Antibody Fv variants against a Streptomyces DUF2690 domain-containing protein

An arginine on a strand marks this site on the Streptomyces DUF2690 domain-containing protein, alongside a histidine, a tyrosine, two acidic residues and a glycine-rich loop.

Target sequence: MAVHRLPRLLAGTLAVLALGVTAPAEASTQAAAAPACKGASCNGKNPNTTGCDKDAVTPAGAVARSAGGGPAVQMRYSKKCNAVWARFESAANSSWRGKLEIKNGKPYVFHASPNYPAYTKMVNAGLATRPCVEHYDGAGGSWACTEKWY

Starting Fv: VH: QVQLQQSGPRLVRPSQTLSLTCAISGDSVSTEGAKWSWIRQSPSRGLEWLGRTYLNGKWTNDYAVSVKSRITVNPDTSRNQFTLQLNSVTPEDTALYYCARGGLDKSEKLKYKLYWGQGTLVTVSS VL: QSALTQPASVSGSPGQSITISCTGTSSDDIDIDLASWYQQHPDKAPKVLLYEVSKRPSGVSSRFSGSKSGNTASLTISGLQAEDQADYHCSSYTVVNIQVFGGGTKLTVL

All structures and binding outcomes here are computational predictions, and none has been measured. Binder residues carry VH or VL, and residues without a prefix belong to the target. Numbering is sequential along each chain and follows no antibody scheme.

In the starting model, VH meets D137 and the loop that follows it, G138 to S142. VL reaches the same loop and covers the strand residues R97, V109, H111, E134 and Y136. Each mutant is built on and compared with the working design, the best one up to that point.

VH R52Y replaces a CDR-H2 arginine that hydrogen-bonds to the backbone of A139 and G141. Introduced into the binder, it gives a predicted affinity that is severely compromised. The mutant cannot be placed reliably on the target. A rigid ring is probably a poor substitute for a flexible side chain with several hydrogen-bond donors.

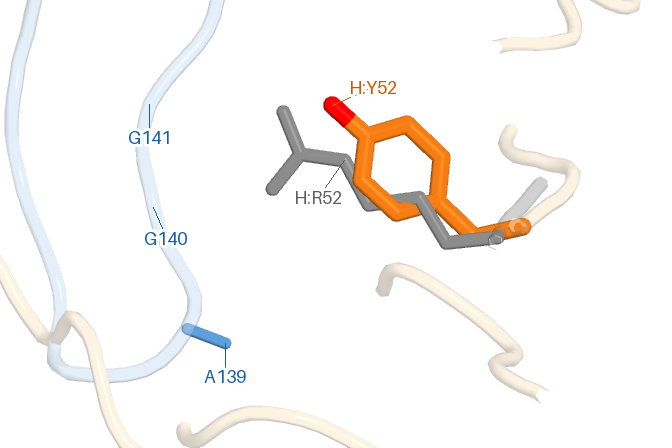
VH R52Y overlaid on the earlier pose near A139, G140 and G141, with the old side chain gray, the new one orange and target residues blue. The close-ups each come from a single predicted structure, whose polar contacts are dashed; only those that persist from model to model count as bonds in the text.

VL T94Q+V95M alters CDR-L3, where the threonine grazes R97 and the valine rests on V109 while its backbone bonds to W143. The modelled interface is likely far worse than that of the working design. No dependable pose emerges. Two longer side chains may crowd this surface, but their effects cannot be separated.

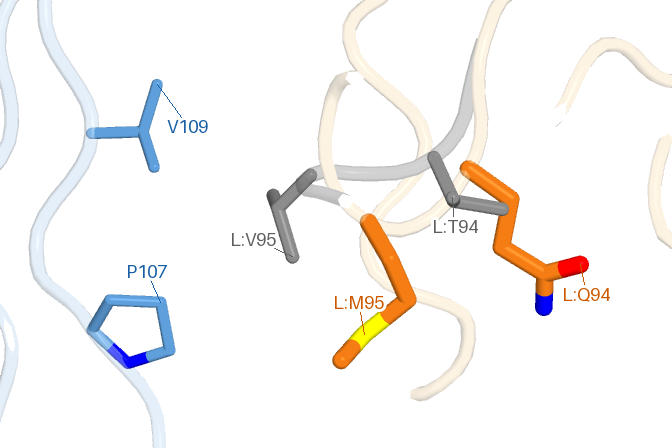
VL T94Q+V95M overlaid on the earlier pose, with P107 and V109.

VL D33N turns a CDR-L1 aspartate lying against H111 into its amide. This is probably a better binder by prediction, and it becomes the working design. The asparagine lies against H111 too, so the contacts do not explain the gain. A neutral group may simply cost less to shield from water.

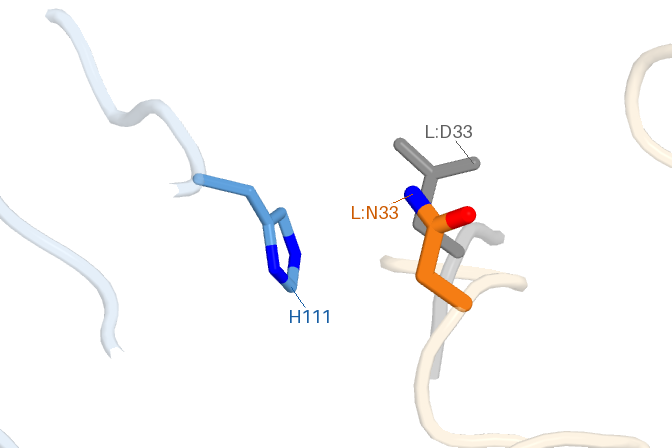
VL D33N beside H111.

VL D31T changes a nearby aspartate that forms a salt bridge with R97 and both touches and hydrogen-bonds to H111. In terms of predicted binding, it makes the Fv far inferior to the working design. Its placement is uncertain, but threonine has no charge to pair with R97, which plausibly accounts for the loss.

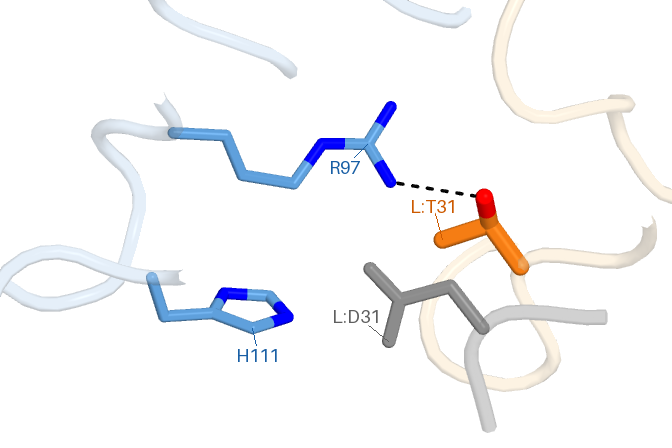
VL D31T with R97 and H111.

VH Y54R + VL K55L replaces a CDR-H2 tyrosine that leans on and hydrogen-bonds to S142, and a CDR-L2 lysine bonded to S95. The computed verdict is a badly impaired binder. Without a trustworthy pose, the damage cannot be traced to either position.

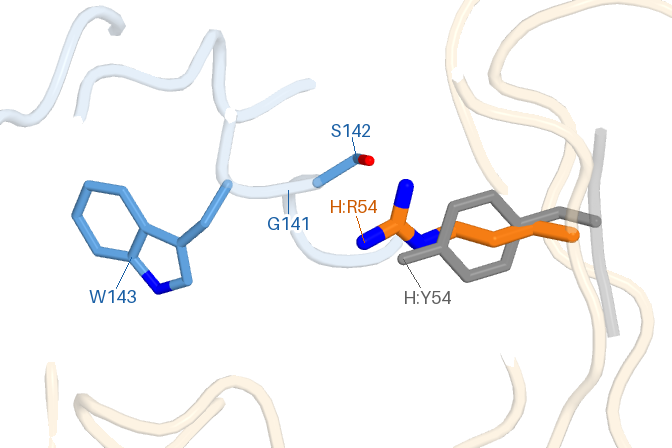
VH Y54R overlaid on the earlier pose near G141, S142 and W143.

VL Y93F removes the hydroxyl from a CDR-L3 tyrosine that sits against Y136, A139 and G140 and bonds to the backbone of the latter two. Predicted affinity is about conserved, and the working design keeps its tyrosine. Phenylalanine still covers A139 and G140 without the hydrogen bonds, suggesting that the hydroxyl adds little overall.

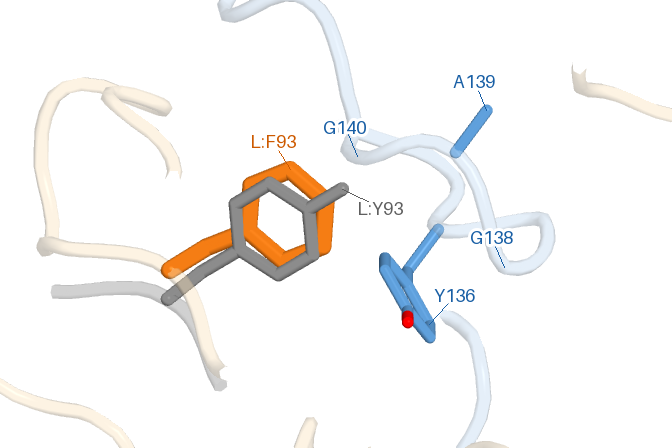
VL Y93F with Y136 and G138 to G140.

VH K35L+R52S + VL D31S changes three charged residues. The CDR-H1 lysine pairs with D137 and contacts A139 and G140, the arginine bonds to the loop backbone, and the aspartate engages R97 and H111. The interface is expected to be much worse than that of the working design. No reliable complex forms in the model. Removing partners for both D137 and R97 is a likely burden, though no mutation is isolated.

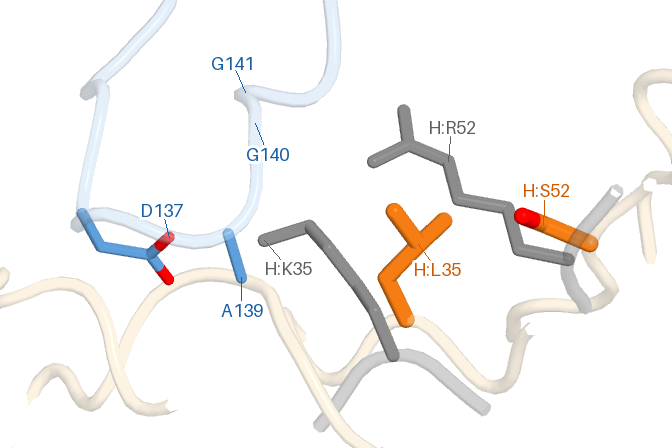
VH K35L+R52S overlaid on the earlier pose, with D137 and A139 to G141.

VH T60K + VL E52I+V96D replaces a CDR-H2 threonine with no consistent contact, a CDR-L2 glutamate that bonds to S95 and touches Y136, and a CDR-L3 valine that brushes W143. The prediction is for a much better binder, and all three mutations enter the working design. VL I52 keeps the Y136 contact, VH K60 skims S142 and W143, and VL D96 has no lasting partner. The backbones of VL T94 and VL V95 gain bonds to R97, while VL K55 loses its bond to S95. A nonpolar neighbour may suit Y136, and CDR-L3 may settle better, but the credit belongs to the set.

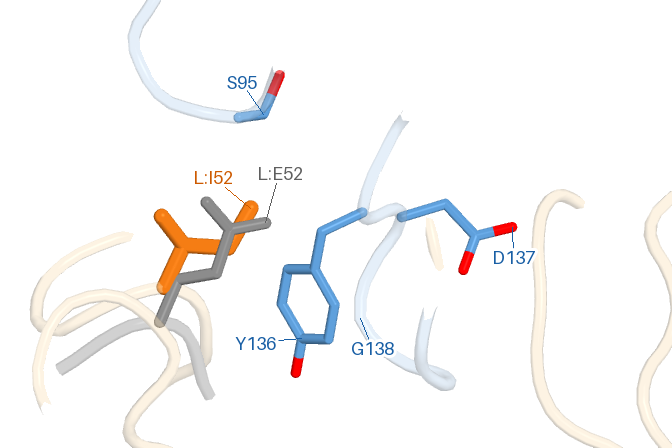
VL E52I with S95, Y136, D137 and G138.

VL N97Y replaces a CDR-L3 asparagine that hydrogen-bonds to R97, E134 and the backbone of G141, against which it also rests. For binding, the model rates this Fv far inferior to the working design. It finds no convincing pose, presumably because the ring is too large for this polar niche.

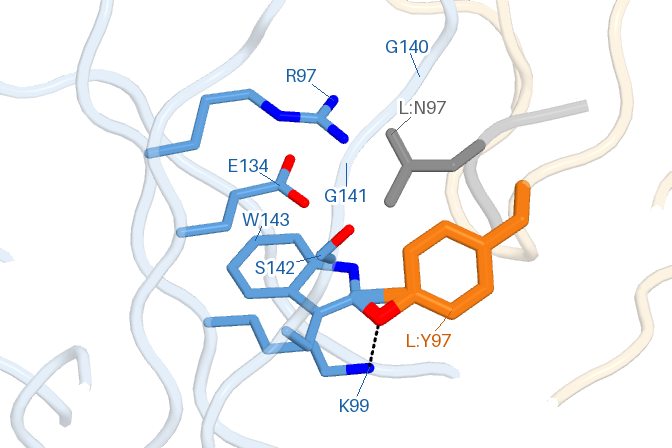
VL N97Y among R97, K99, E134 and G140 to W143.

VH Y54W+L104K + VL N97M changes that asparagine along with the tyrosine on S142 and a CDR-H3 leucine that lies against D137. The verdict is a large predicted impairment. All three new residues still touch the target: tryptophan at G141 and S142, lysine at D137, and methionine at G140 and G141. However, the old side chains' hydrogen bonds vanish, as do the CDR-L3 backbone bonds to R97. Packing alone seems unable to replace this polar network.

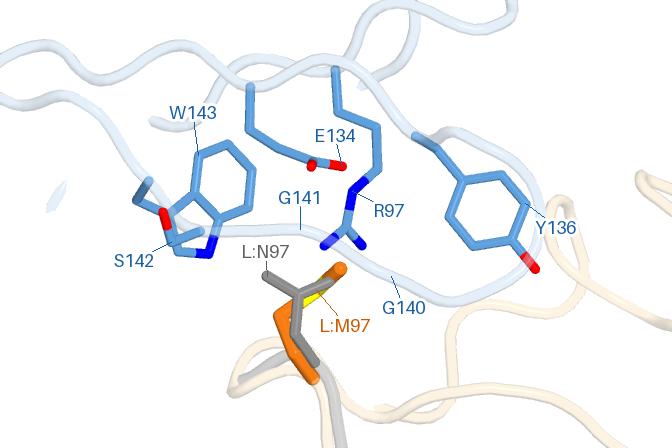
VL N97M with R97, E134, Y136 and G140 to W143.

VL Y93K puts lysine in place of the ring that covers Y136, A139 and G140 and bonds to the G140 backbone. Once it is introduced, computed affinity falls steeply. Lysine reaches Y136 and bonds to the A139 backbone, but VH Y54 leaves S142 and VL N97 no longer rests on G141. The flat ring probably helps seat the target loop for its other partners.

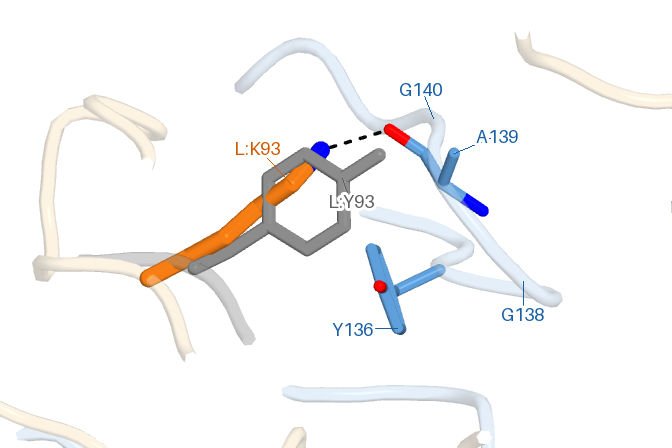
VL Y93K with Y136 and G138 to G140.

VH K35L + VL Y93N replaces the same ring and the lysine that pairs with D137, touches A139 and bonds to the G140 backbone. The predicted interface is far poorer than that of the working design. Its geometry is unresolved. Both mutations could deprive the loop of support, in unknown shares.

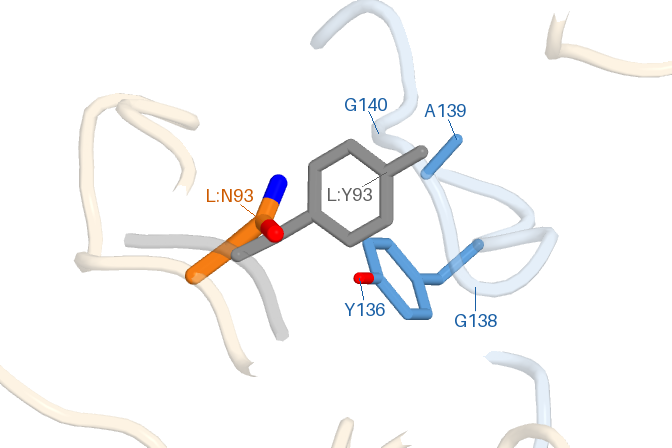
VL Y93N with Y136 and G138 to G140.

VH L104T + VL I52P+N97L changes the leucine on D137, the isoleucine on Y136 and the asparagine linking R97, E134 and G141. This is probably a much worse binder, according to the model. No pose is credible enough to assign a cause. Leucine cannot make the asparagine's side-chain hydrogen bonds, and proline may also distort CDR-L2.

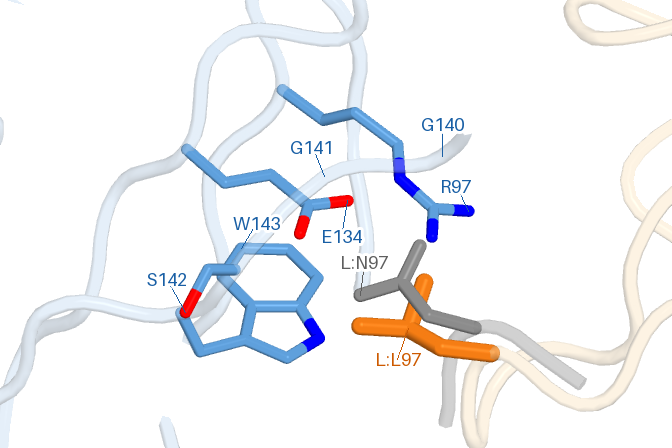
VL N97L overlaid on the earlier pose, with R97, E134 and G140 to W143.

VH R52D+Y112T + VL Y93E replaces three residues bonded to the loop backbone: the arginine at A139 and G141, the CDR-H3 tyrosine at G138, and the CDR-L3 tyrosine at G140. In expected binding, the mutant is inferior to the working design. The Fv shifts, neither new VH residue holds a contact, and VL E93 forms a salt bridge with R97. VL V95 gains K106 and P107, while VH K35 loses its bonds to D137 and G140, and VH Y54 its bond to S142. The new contacts apparently fall short of repaying the looser hold on the loop.

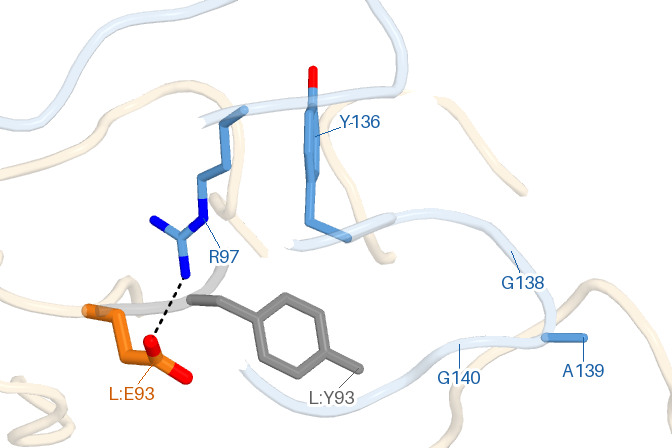
VL Y93E with R97, Y136 and G138 to G140.

VL I52V+Y93F trims the isoleucine on Y136 and the tyrosine that contacts Y136, A139 and G140. The computed verdict is a greatly improved binder, and both mutations join the working design. Valine touches Y136 and D137, and phenylalanine lies along G138 to G140. VL N33 gains a hydrogen bond to H111 and VL K55 regains S95, although VH K35 gives up its bonds to D137 and G140. The smaller pair may let VL fit more closely. VL Y93F alone is neutral in an earlier background, which points to the valine or the combination without settling the matter.

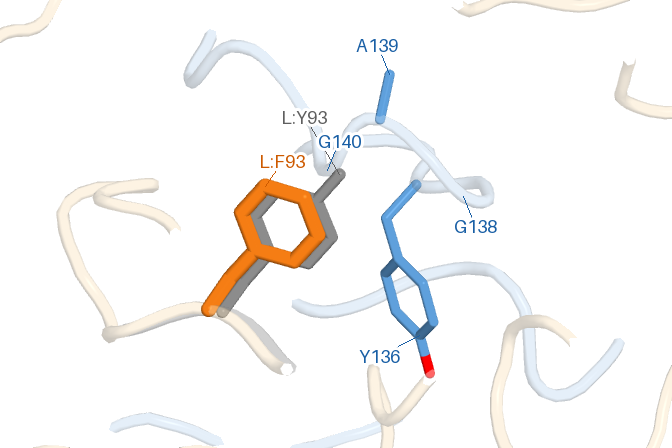
VL Y93F beside Y136, G138, A139 and G140.

VH Y54N + VL N97S shortens the tyrosine bonded to S142 and the asparagine bonded to R97, E134 and G141. Together they leave modelled affinity roughly unchanged, and neither is carried forward. VH N54 still bonds to S142, and VL S97 to R97 and E134, though not to G141. VH K35 recovers its bonds to D137 and G140, and VH K60 settles on S142. Small polar residues seem able to preserve the main hydrogen bonds, perhaps helped by these gains.

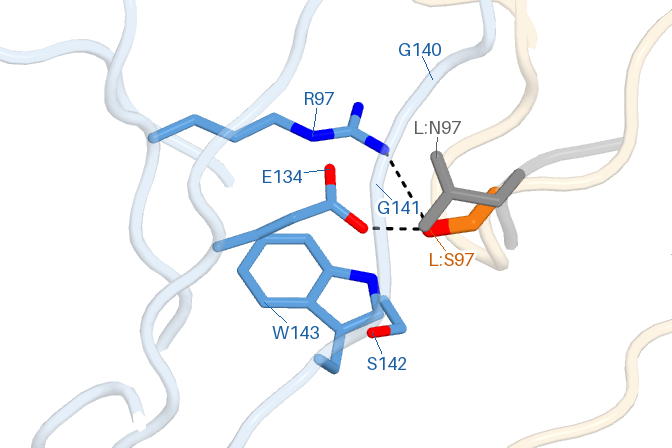
VL N97S with R97, E134 and G140 to W143.

VL L34G+V95E+N97G changes a CDR-L1 leucine resting on R97 and Y136, the valine on V109, and the same asparagine. The resulting interface is predicted to be far worse than that of the working design. The pose moves, with VL G34 out of regular contact, VL G97 only grazing A139, and VL E95 still on V109. VH K35 picks up bonds to D137, G140 and S142, but VH R52 loses its bond to G141 and VH Y54 its bond to S142. The glycines probably strip support from around R97, and glutamate may suit nonpolar V109 poorly.

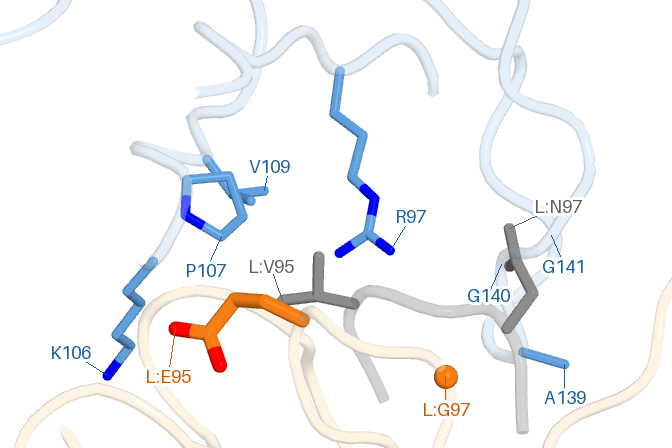
VL V95E+N97G with R97, K106, P107, V109 and A139 to G141.

The best design of the series carries VH T60K + VL D33N+E52V+Y93F+V96D relative to the start. It is predicted to bind far better than the starting Fv, and its interface is modelled with confidence.

Final Fv: VH: QVQLQQSGPRLVRPSQTLSLTCAISGDSVSTEGAKWSWIRQSPSRGLEWLGRTYLNGKWKNDYAVSVKSRITVNPDTSRNQFTLQLNSVTPEDTALYYCARGGLDKSEKLKYKLYWGQGTLVTVSS VL: QSALTQPASVSGSPGQSITISCTGTSSDDIDINLASWYQQHPDKAPKVLLYVVSKRPSGVSSRFSGSKSGNTASLTISGLQAEDQADYHCSSFTVDNIQVFGGGTKLTVL

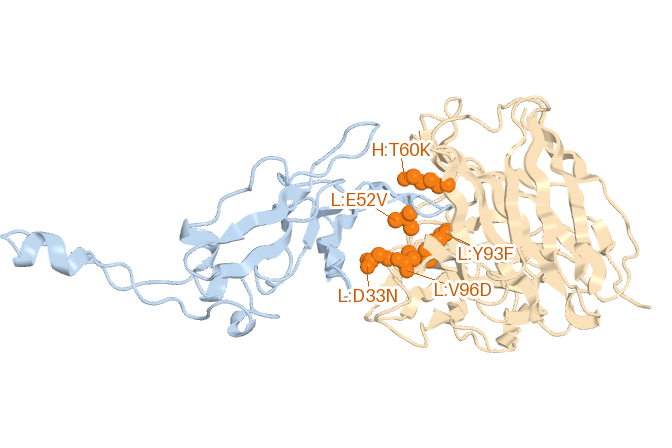
The whole final complex, with the target pale blue, the binder pale orange and side chains that differ from the start as orange spheres.

Around R97, the predictions favor compact polar partners backed by nonpolar packing. That means aspartate at VL 31 for R97 and H111, neutral asparagine at VL 33, and a small hydrogen-bonding residue at VL 97 for R97 and E134. Asparagine serves there, and serine is tolerated alongside VH Y54N. The best model also has leucine at VL 34 and valine at VL 52 against Y136, and valine at VL 95 against V109, although these positions vary only in combinations.

Along the glycine-rich loop, the predictions favor an aromatic ring at VL 93, with no need for its hydroxyl, and arginine at VH 52 to bond to the exposed backbone. VH 54 appears to need a hydrogen-bond partner for S142, either tyrosine or, in the one pairing tried, asparagine. VH K35, VH L104 and VH Y112 complete the packing on D137 to A139, and the salt bridge to D137 seems dispensable. The changes to avoid, on these predictions, are bulky or nonpolar residues at VL 97, loss of the ring at VL 93, and replacement of VL D31 or VH R52.